The target is an SRPBCC domain-containing protein from Gammaproteobacteria.

Target sequence: MSKDQLTFFQDGKAVPGKSVKFQLRRSFAAGLESVFDAWLIPFKAGDWMFGPKDSMQKVITLENQPLPGGKFHFEVSRNGQKMNLTGEYLEIRRPEKLVCKIGADSDLAELITLTMELNEEQGKTRMKLAFELDSSLAADVDSLRAEWTERCKALSELVERSKKQSSLFK

Starting minibinder sequence: EEDEEIFFYYSEDDDTDTITYTAQYFRQTGNTVLSLSISVTAPADFDDVDDLFDAMYDEVMELVEEQ

Predicted starting complex, target first:
């Protein structure tokens, strides 16, 4: 059963199976508000949401309505490749919680719910990312994990840059 | 200037009606890499997944501290 998933059809339509969950957790040497605001400030989100840069990035669109029910659409170009991230905010509780639908397009975003939570611990910020996927994406967990690992590396570079600069100006 | 990540996931075993939960830890500090994982198997009707992941996180971090 774990290797071959069965799809159930009812009245000629696919019946959704059970959701699939996974989590990523990371710590940042940065303040809670700095990490949280990097998710919602368009030029910051557009900087890290597509992973570490190995080339110039051209911003095409950074549309963002950071409120419950609000939508977002980030579009950039790297090496001539267009990259998209779109979704809808379900809950925003600054500076510690964000819930959204998120994906590379509107169809994928409807299948992926992300809960982001932040806690302060010993002068660092812990971030928990909890993903809930429609069962149709069960085979894609590893690729989604890999994408978010790269995004989170870029987030670390962005938010920890401010700490390094503060240390240098003592 | 650490790169630290913990990945939590699970897999079902229909033969035993159980689910195995896994936490995979990775940390790189300069040229030093630490990697470890733990797994817990529970009945398939276990439904406190968030609490289990939190407990696994605490165990992983305790093991990391012993390294």
């Amino acid at each position: 059963m774990s290797k071959d998933q069965l799809t159930f059809f009812q009245d000629g339509k696919a019946v959704p199976g059970k959701s699939v969950k996974f989590q990523l957790r990371r710590s940042f040497a940065a303040g809670l508000e700095s990490v949280f605001d990097a998710w919602l400030i368009p030029f910051k989100a557009g900087d890290w949401m597509f992973g570490p840069k190995d080339s110039m990035q051209k911003v095409i669109t950074l549309e963002n309505q950071p409120l419950p029910g609000g939508k977002f659409h980030f579009e950039v170009s790297r090496n001539g490749q267009k990259m998209n991230l779109t979704g809808e905010y379900l809950e925003i509780r600054r500076p510690e919680k964000l819930v959204c639908k998120i994906g590379a397009d509107s169809d994928l975003a409807e299948l992926i719910t992300l809960t982001m939570e932040l806690n302060e611990e010993q002068g660092k910020t812990r971030m928990k990312l909890a993903f809930e996927l429609d069962s149709s994406l069960a085979a894609d967990v590893d690729s989604l994990r890999a994408e978010w690992t790269e995004r989170c590396k870029a987030l670390s570079e962005l938010v920890e840059r401010s700490k390094k600069q503060s240390s240098l100006f003592k | 200037e650490e790169d630290e990540e913990i990945f939590f996931y699970y897999s079902e075993d229909d033969d035993t009606d159980t689910i195995t939960y896994t936490a995979q830890y990775f940390r790189q500090t300069g040229n030093t890499v630490l990697s470890l994982s733990i797994s817990v198997t529970a009945p398939a009707d276990f439904d406190d997944v968030d609490d289990l992941f939190d407990a696994m996180y605490d165990e992983v971090m305790e093991l990391v501290e012993e390294q």

All structures and binding effects described here come from computation, not measurement.

The first mutant is F7L + D14E. Phe7, on the binder's first strand, rests against target Phe22, Leu24 and Arg145, while loop residue Asp14 has no lasting contact. Predicted binding is greatly reduced, so the starting design remains the template for further swaps. Leu7 reaches only Arg145, the pose shifts, and binder Asp3 leaves target Lys153. Leucine is probably too small to cover the hydrophobic patch under the ring.

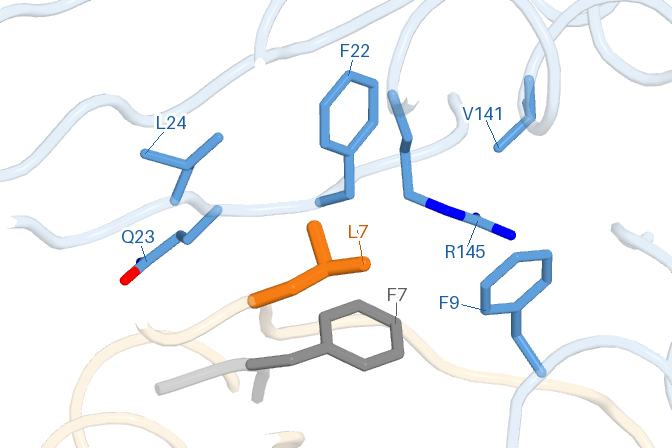
F7L near target Phe22, Leu24 and Arg145, with the old side chain gray, the new one orange and target residues blue. In every panel, a dashed line is a polar contact in that particular model; the text goes by what most predictions agree on, which may be fewer bonds.

In E5R + Y57F, the strand's Glu5 starts with salt bridges to target Arg26 and Arg145, a hydrogen bond to Thr149 and contact with Leu24. Tyr57, on the binder's helix, lies against target Arg25 and hydrogen-bonds to Arg126. The pair is computed to be very unfavorable, and no reliable pose emerges. Placing a positive charge between arginines is the likelier cause, though the tyrosine's hydroxyl goes too.

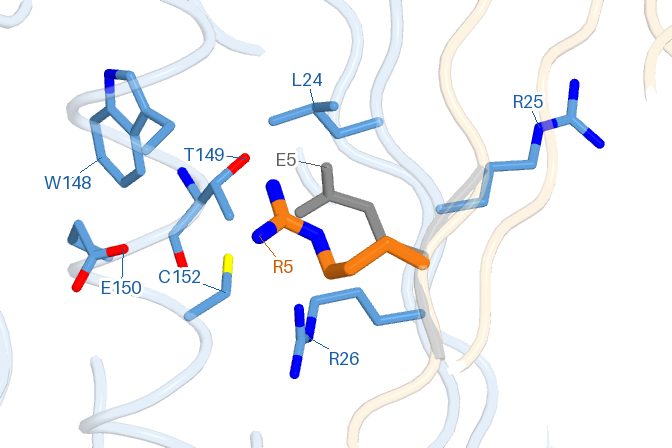
E5R laid onto the template's pose, near target Leu24, Arg26 and Thr149.

E2Q + E5D neutralizes Glu2, which only grazes target Lys124, and shortens the salt-bridging Glu5. This is predicted to destabilize the complex severely, leaving the binder without a dependable placement. Aspartate keeps the charge, so reach may matter as well at position 5.

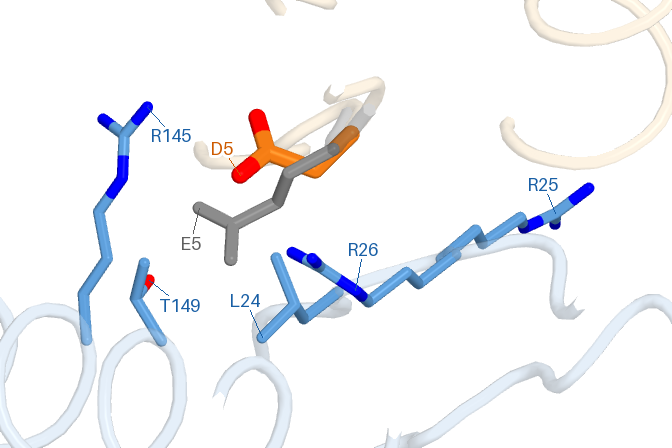
E5D with target Leu24, Arg26, Arg145 and Thr149.

E1Y + Y9W + D14F puts aromatics at loop positions 1 and 14, neither in steady contact, and enlarges Tyr9, which brushes target Lys21 and Phe22. Predicted binding is reduced. In a shifted pose, Trp9 meets target Gln5 and Phe8, Phe14 meets target Val15, and Tyr1 stays free. The added contacts do not explain the loss.

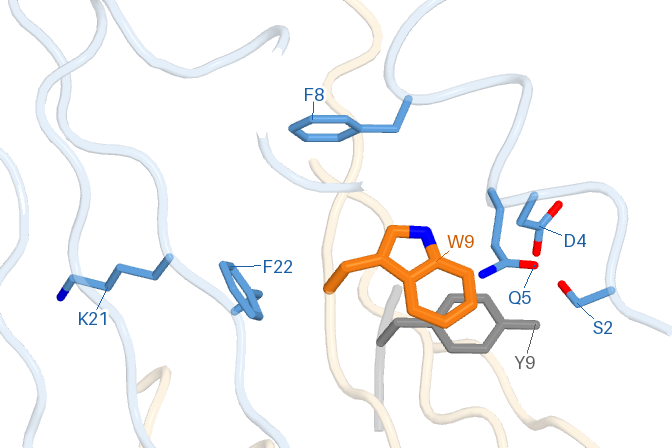
Y9W among target Gln5, Phe8, Lys21 and Phe22.

E4R + F53I changes Glu4, in glancing contact with target Arg25 to Ser27, and the helix's Phe53, which sits against target Gln23. The result is computed to be highly unfavorable, with no trustworthy pose. Either the added positive charge near arginines or the missing ring could be responsible.

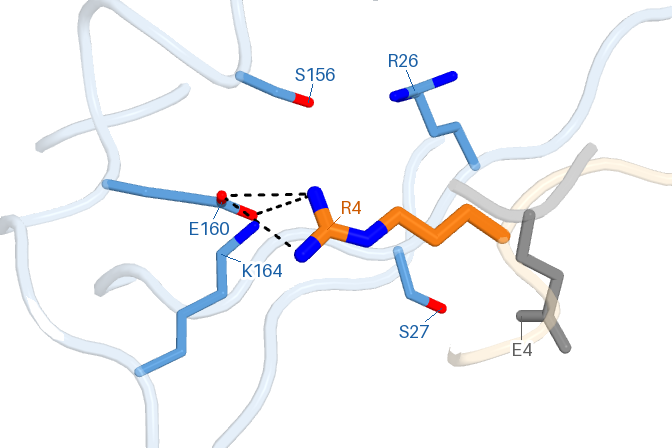
E4R near target Arg26 and Ser27.

Next comes I6D + D14R. Ile6 pairs through its backbone with target Arg25, and Asp14 is free of the target. Predicted binding is sharply reduced, and no convincing complex forms. Aspartate is a poor strand former and may undermine the pairing, although Arg14 could contribute.

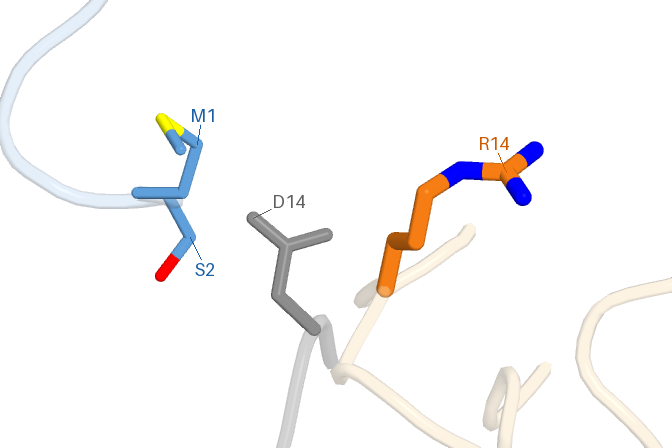
D14R laid onto the template's pose, near target Met1 and Ser2.

D3E + E5D + F53A lengthens Asp3, which forms a salt bridge with target Arg26 and touches Lys153. It also shortens Glu5 again and removes the ring that meets target Gln23. Together the swaps are predicted to destabilize the complex greatly, and the pose is uncertain. This fits the earlier losses at positions 5 and 53 without separating them.

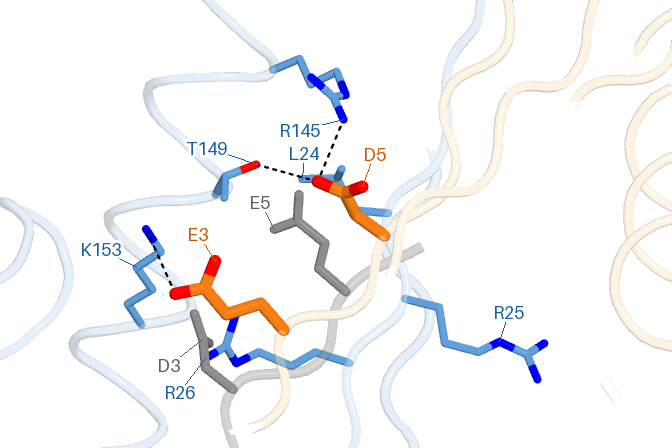
D3E and E5D with target Arg26, Arg145, Thr149 and Lys153.

In F8E + D14S + F53S, the free Asp14 changes along with Phe53, by target Gln23, and Phe8, which pairs with the Gln23 backbone and lies across Gln23 and Arg25. Predicted binding is much reduced. The pose moves, but Glu8 keeps the pairing, hydrogen-bonds to Gln23 and forms a salt bridge with Arg25. Ser53 hydrogen-bonds to both, and Ser14 to target Gln10. These polar bonds, which compete with water, apparently cannot replace nonpolar cover.

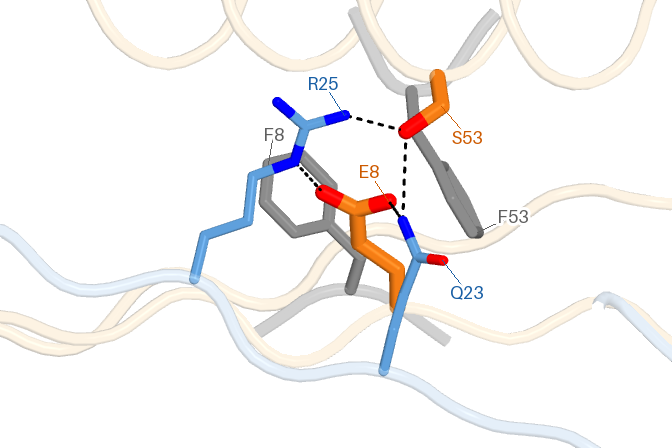
F8E and F53S beside target Gln23 and Arg25.

E12F + D47Y replaces acids on the first strand and the helix, neither in steady contact with the target. Predicted binding is improved, and this mutant becomes the template. Neither new ring makes a lasting contact, but the pose shifts: binder Asp50 gains a salt bridge to target Lys21, while Asp3 leaves target Lys153. The benefit seems indirect and cannot be assigned to either swap.

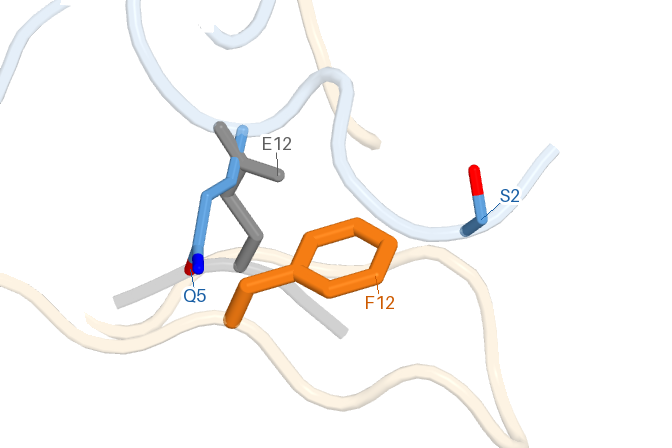
E12F near target Ser2 and Gln5.

D14P + F53L alters the free loop aspartate and the ring next to target Gln23. It is computed to be strongly unfavorable, with no reliable pose. Leucine may be a poor substitute for a flat ring, or proline may distort the loop.

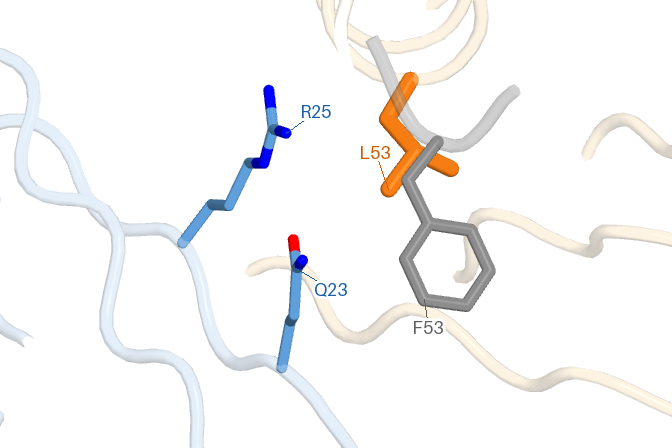
F53L beside target Gln23 and Arg25.

I6V + F8L trims the strand residues whose backbones pair with target Arg25 and Gln23, with Phe8 also covering those side chains. The swaps are predicted to stabilize the complex and both enter the template. Val6 and Leu8 keep the same contacts, and in the adjusted pose Asp3 returns to target Lys153. Smaller hydrophobic side chains may let the strand settle better.

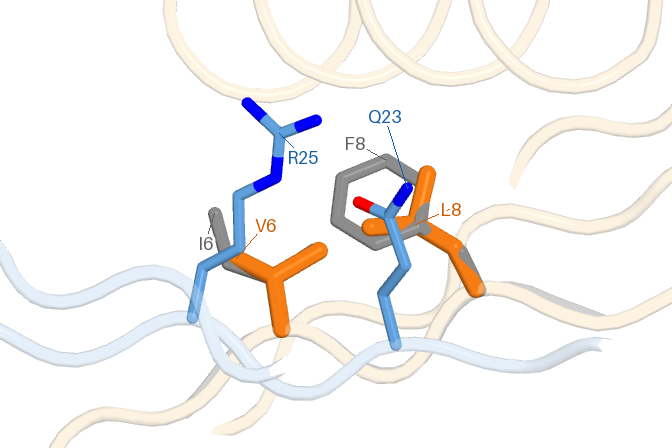
I6V and F8L with target Gln23 and Arg25.

E1G + D48G + L52E changes the N-terminal residue and two helix positions, none of which holds a target contact. Predicted binding is improved, and all three are carried forward. The new residues also stay clear of the target. The pose shifts so that Phe53 spreads onto target Lys21 and Phe22, while binder Tyr10 loses its hydrogen bond to the Lys21 backbone. Broader packing by the ring may account for the gain.

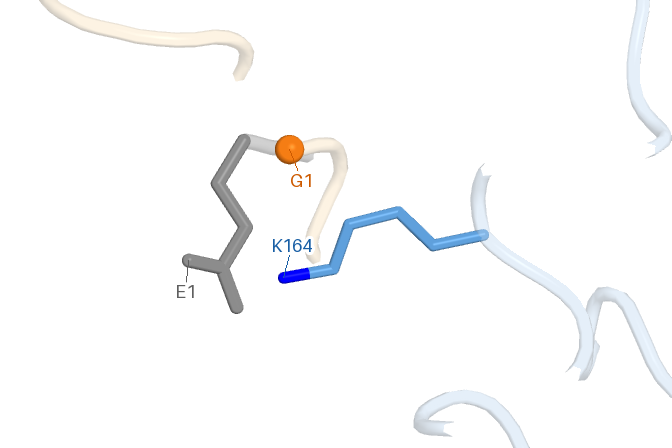
E1G near target Lys164.

F53Y + M61W adds a hydroxyl to that ring, now lying along target Lys21, Phe22 and Gln23, and enlarges Met61, which has no steady partner. This is computed to be unfavorable. Tyr53 keeps the packing and hydrogen-bonds to the Lys21 backbone, Trp61 skims target Arg126, and the shifted pose brings binder Phe26 against target Arg145. These contacts give no clear reason for the decline.

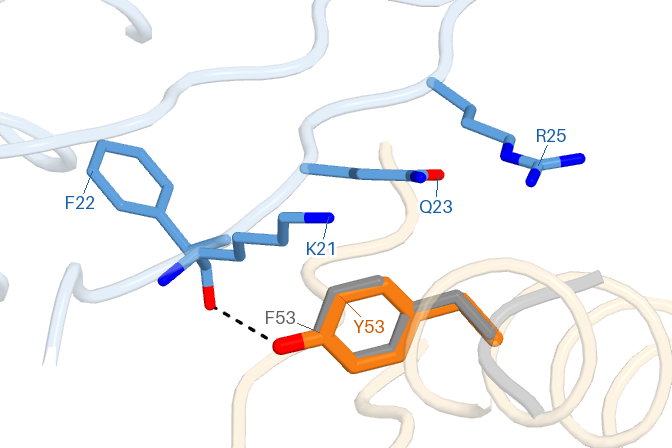
F53Y with target Lys21, Phe22, Gln23 and Arg25.

In V49E + Y57W, Val49 begins in light contact with target Lys21, and Tyr57 by now rests only on target Arg25. Predicted binding is greatly reduced. Trp57 touches both Arg25 and Arg126, while Glu49 finds no partner. Binder Tyr10 and Tyr47 gain hydrogen bonds to the target backbone at Lys21 and Ser19, respectively. The cost may lie in crowding by tryptophan or in losing the valine, but the contacts do not show it.

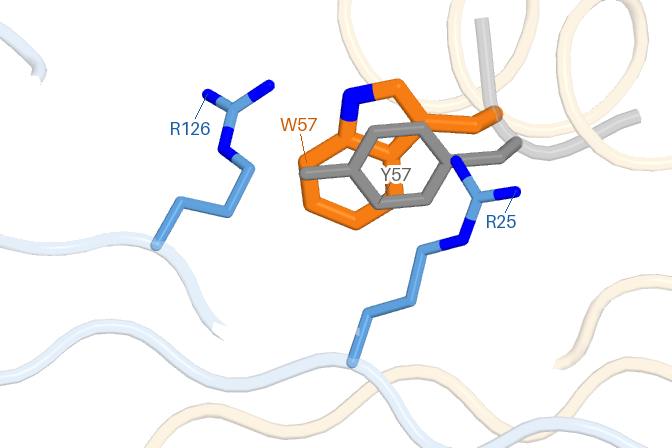
Y57W beside target Arg25 and Arg126.

L8F + Y47Q restores the ring where Leu8 covers target Gln23 and Arg25, and replaces Tyr47, which has no steady contact. The pair is predicted to destabilize the complex substantially. Phe8 keeps the leucine's contacts, Gln47 stays free and binder Phe12 reaches target Val15, but Phe53 loses target Lys21 and Phe22. A bulkier residue 8 may displace Phe53, which would fit the earlier gain with leucine, though neither comparison isolates it.

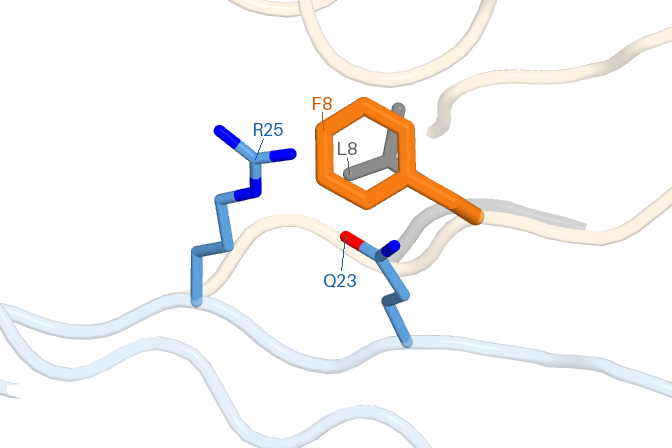
L8F with target Gln23 and Arg25.

E5K + F46K puts lysines in place of Glu5, still bridging target Arg26 and Arg145, and Phe46, which is off the interface. Predicted binding is drastically reduced, and no credible pose remains. Charge repulsion at position 5 is again plausible, though losing Phe46 might also disturb the binder's fold.

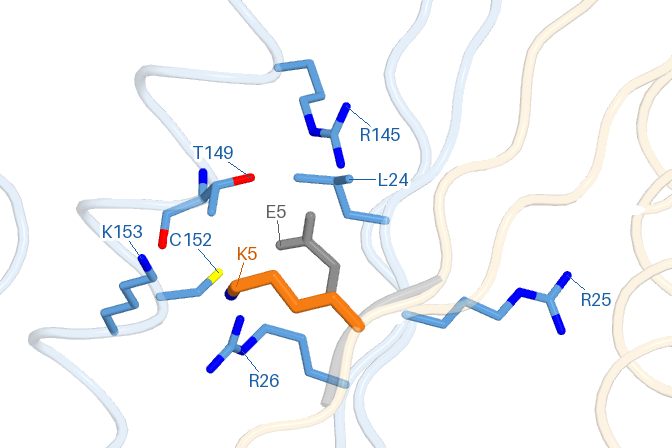
E5K laid onto the template's pose, near target Arg26, Arg145 and Thr149.

T41V + V49T changes Thr41, on the third strand and without a target partner, and Val49, which grazes target Lys21. It is computed to be unfavorable. Neither new residue holds a contact. As the pose shifts, binder Phe12 and Tyr47 reach target Val15 and Tyr10 regains its bond to the Lys21 backbone, but Asp50 loses its salt bridge to Lys21. Both polar replacements for Val49 accompany losses, hinting that a nonpolar residue suits this spot.

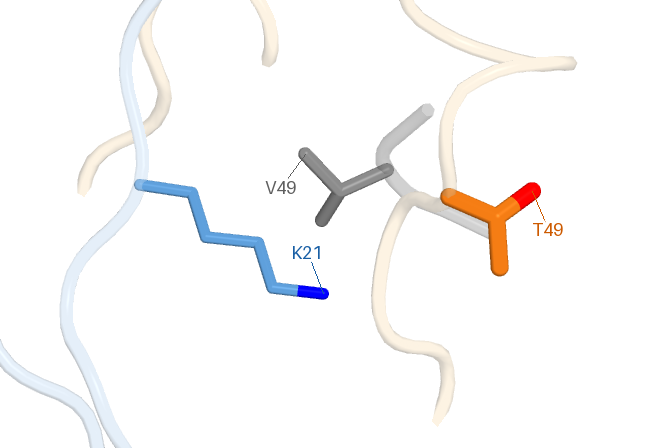
V49T beside target Lys21.

The best design is therefore the template carrying E1G + I6V + F8L + E12F + D47Y + D48G + L52E. Its predicted binding is greatly improved over the start, and its interface is modelled with confidence.

Final sequence: GEDEEVFLYYSFDDDTDTITYTAQYFRQTGNTVLSLSISVTAPADFYGVDDEFDAMYDEVMELVEEQ

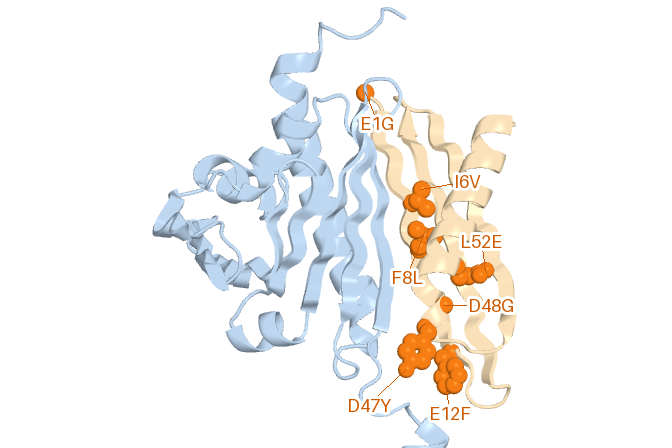
The whole final complex, with the target pale blue, the binder pale orange and side chains that differ from the start as orange spheres.

For this target, the predictions favor a binder strand that pairs with the backbone of target Gln23 and Arg25, here through Leu8 and Val6, both modest hydrophobic residues. Position 7 appears to need an aromatic ring over target Phe22, Leu24 and Arg145. Binder Tyr10 extends the interface by resting on target Lys21 and hydrogen-bonding to the Ser19 backbone. From the helix, Phe53 covers target Lys21 to Gln23, and Tyr57 lies on Arg25.

The site is rich in positive charge, and the favored design meets it with acids: Glu5 for target Arg26 and Arg145, Asp3 for Arg26, Asp50 for Lys21 and Asp54 for Arg25. Every mutant that replaces Glu5 or Phe53 is predicted to bind less well, although each carries other swaps too. The predictions argue against basic residues at positions 4 and 5, a shorter acid at 5, acids at 6 and 8, and polar residues at 49. Extra contacts alone are a poor guide, since the computed gains come with subtle trimming of the strand and with swaps outside the interface that reseat the binder.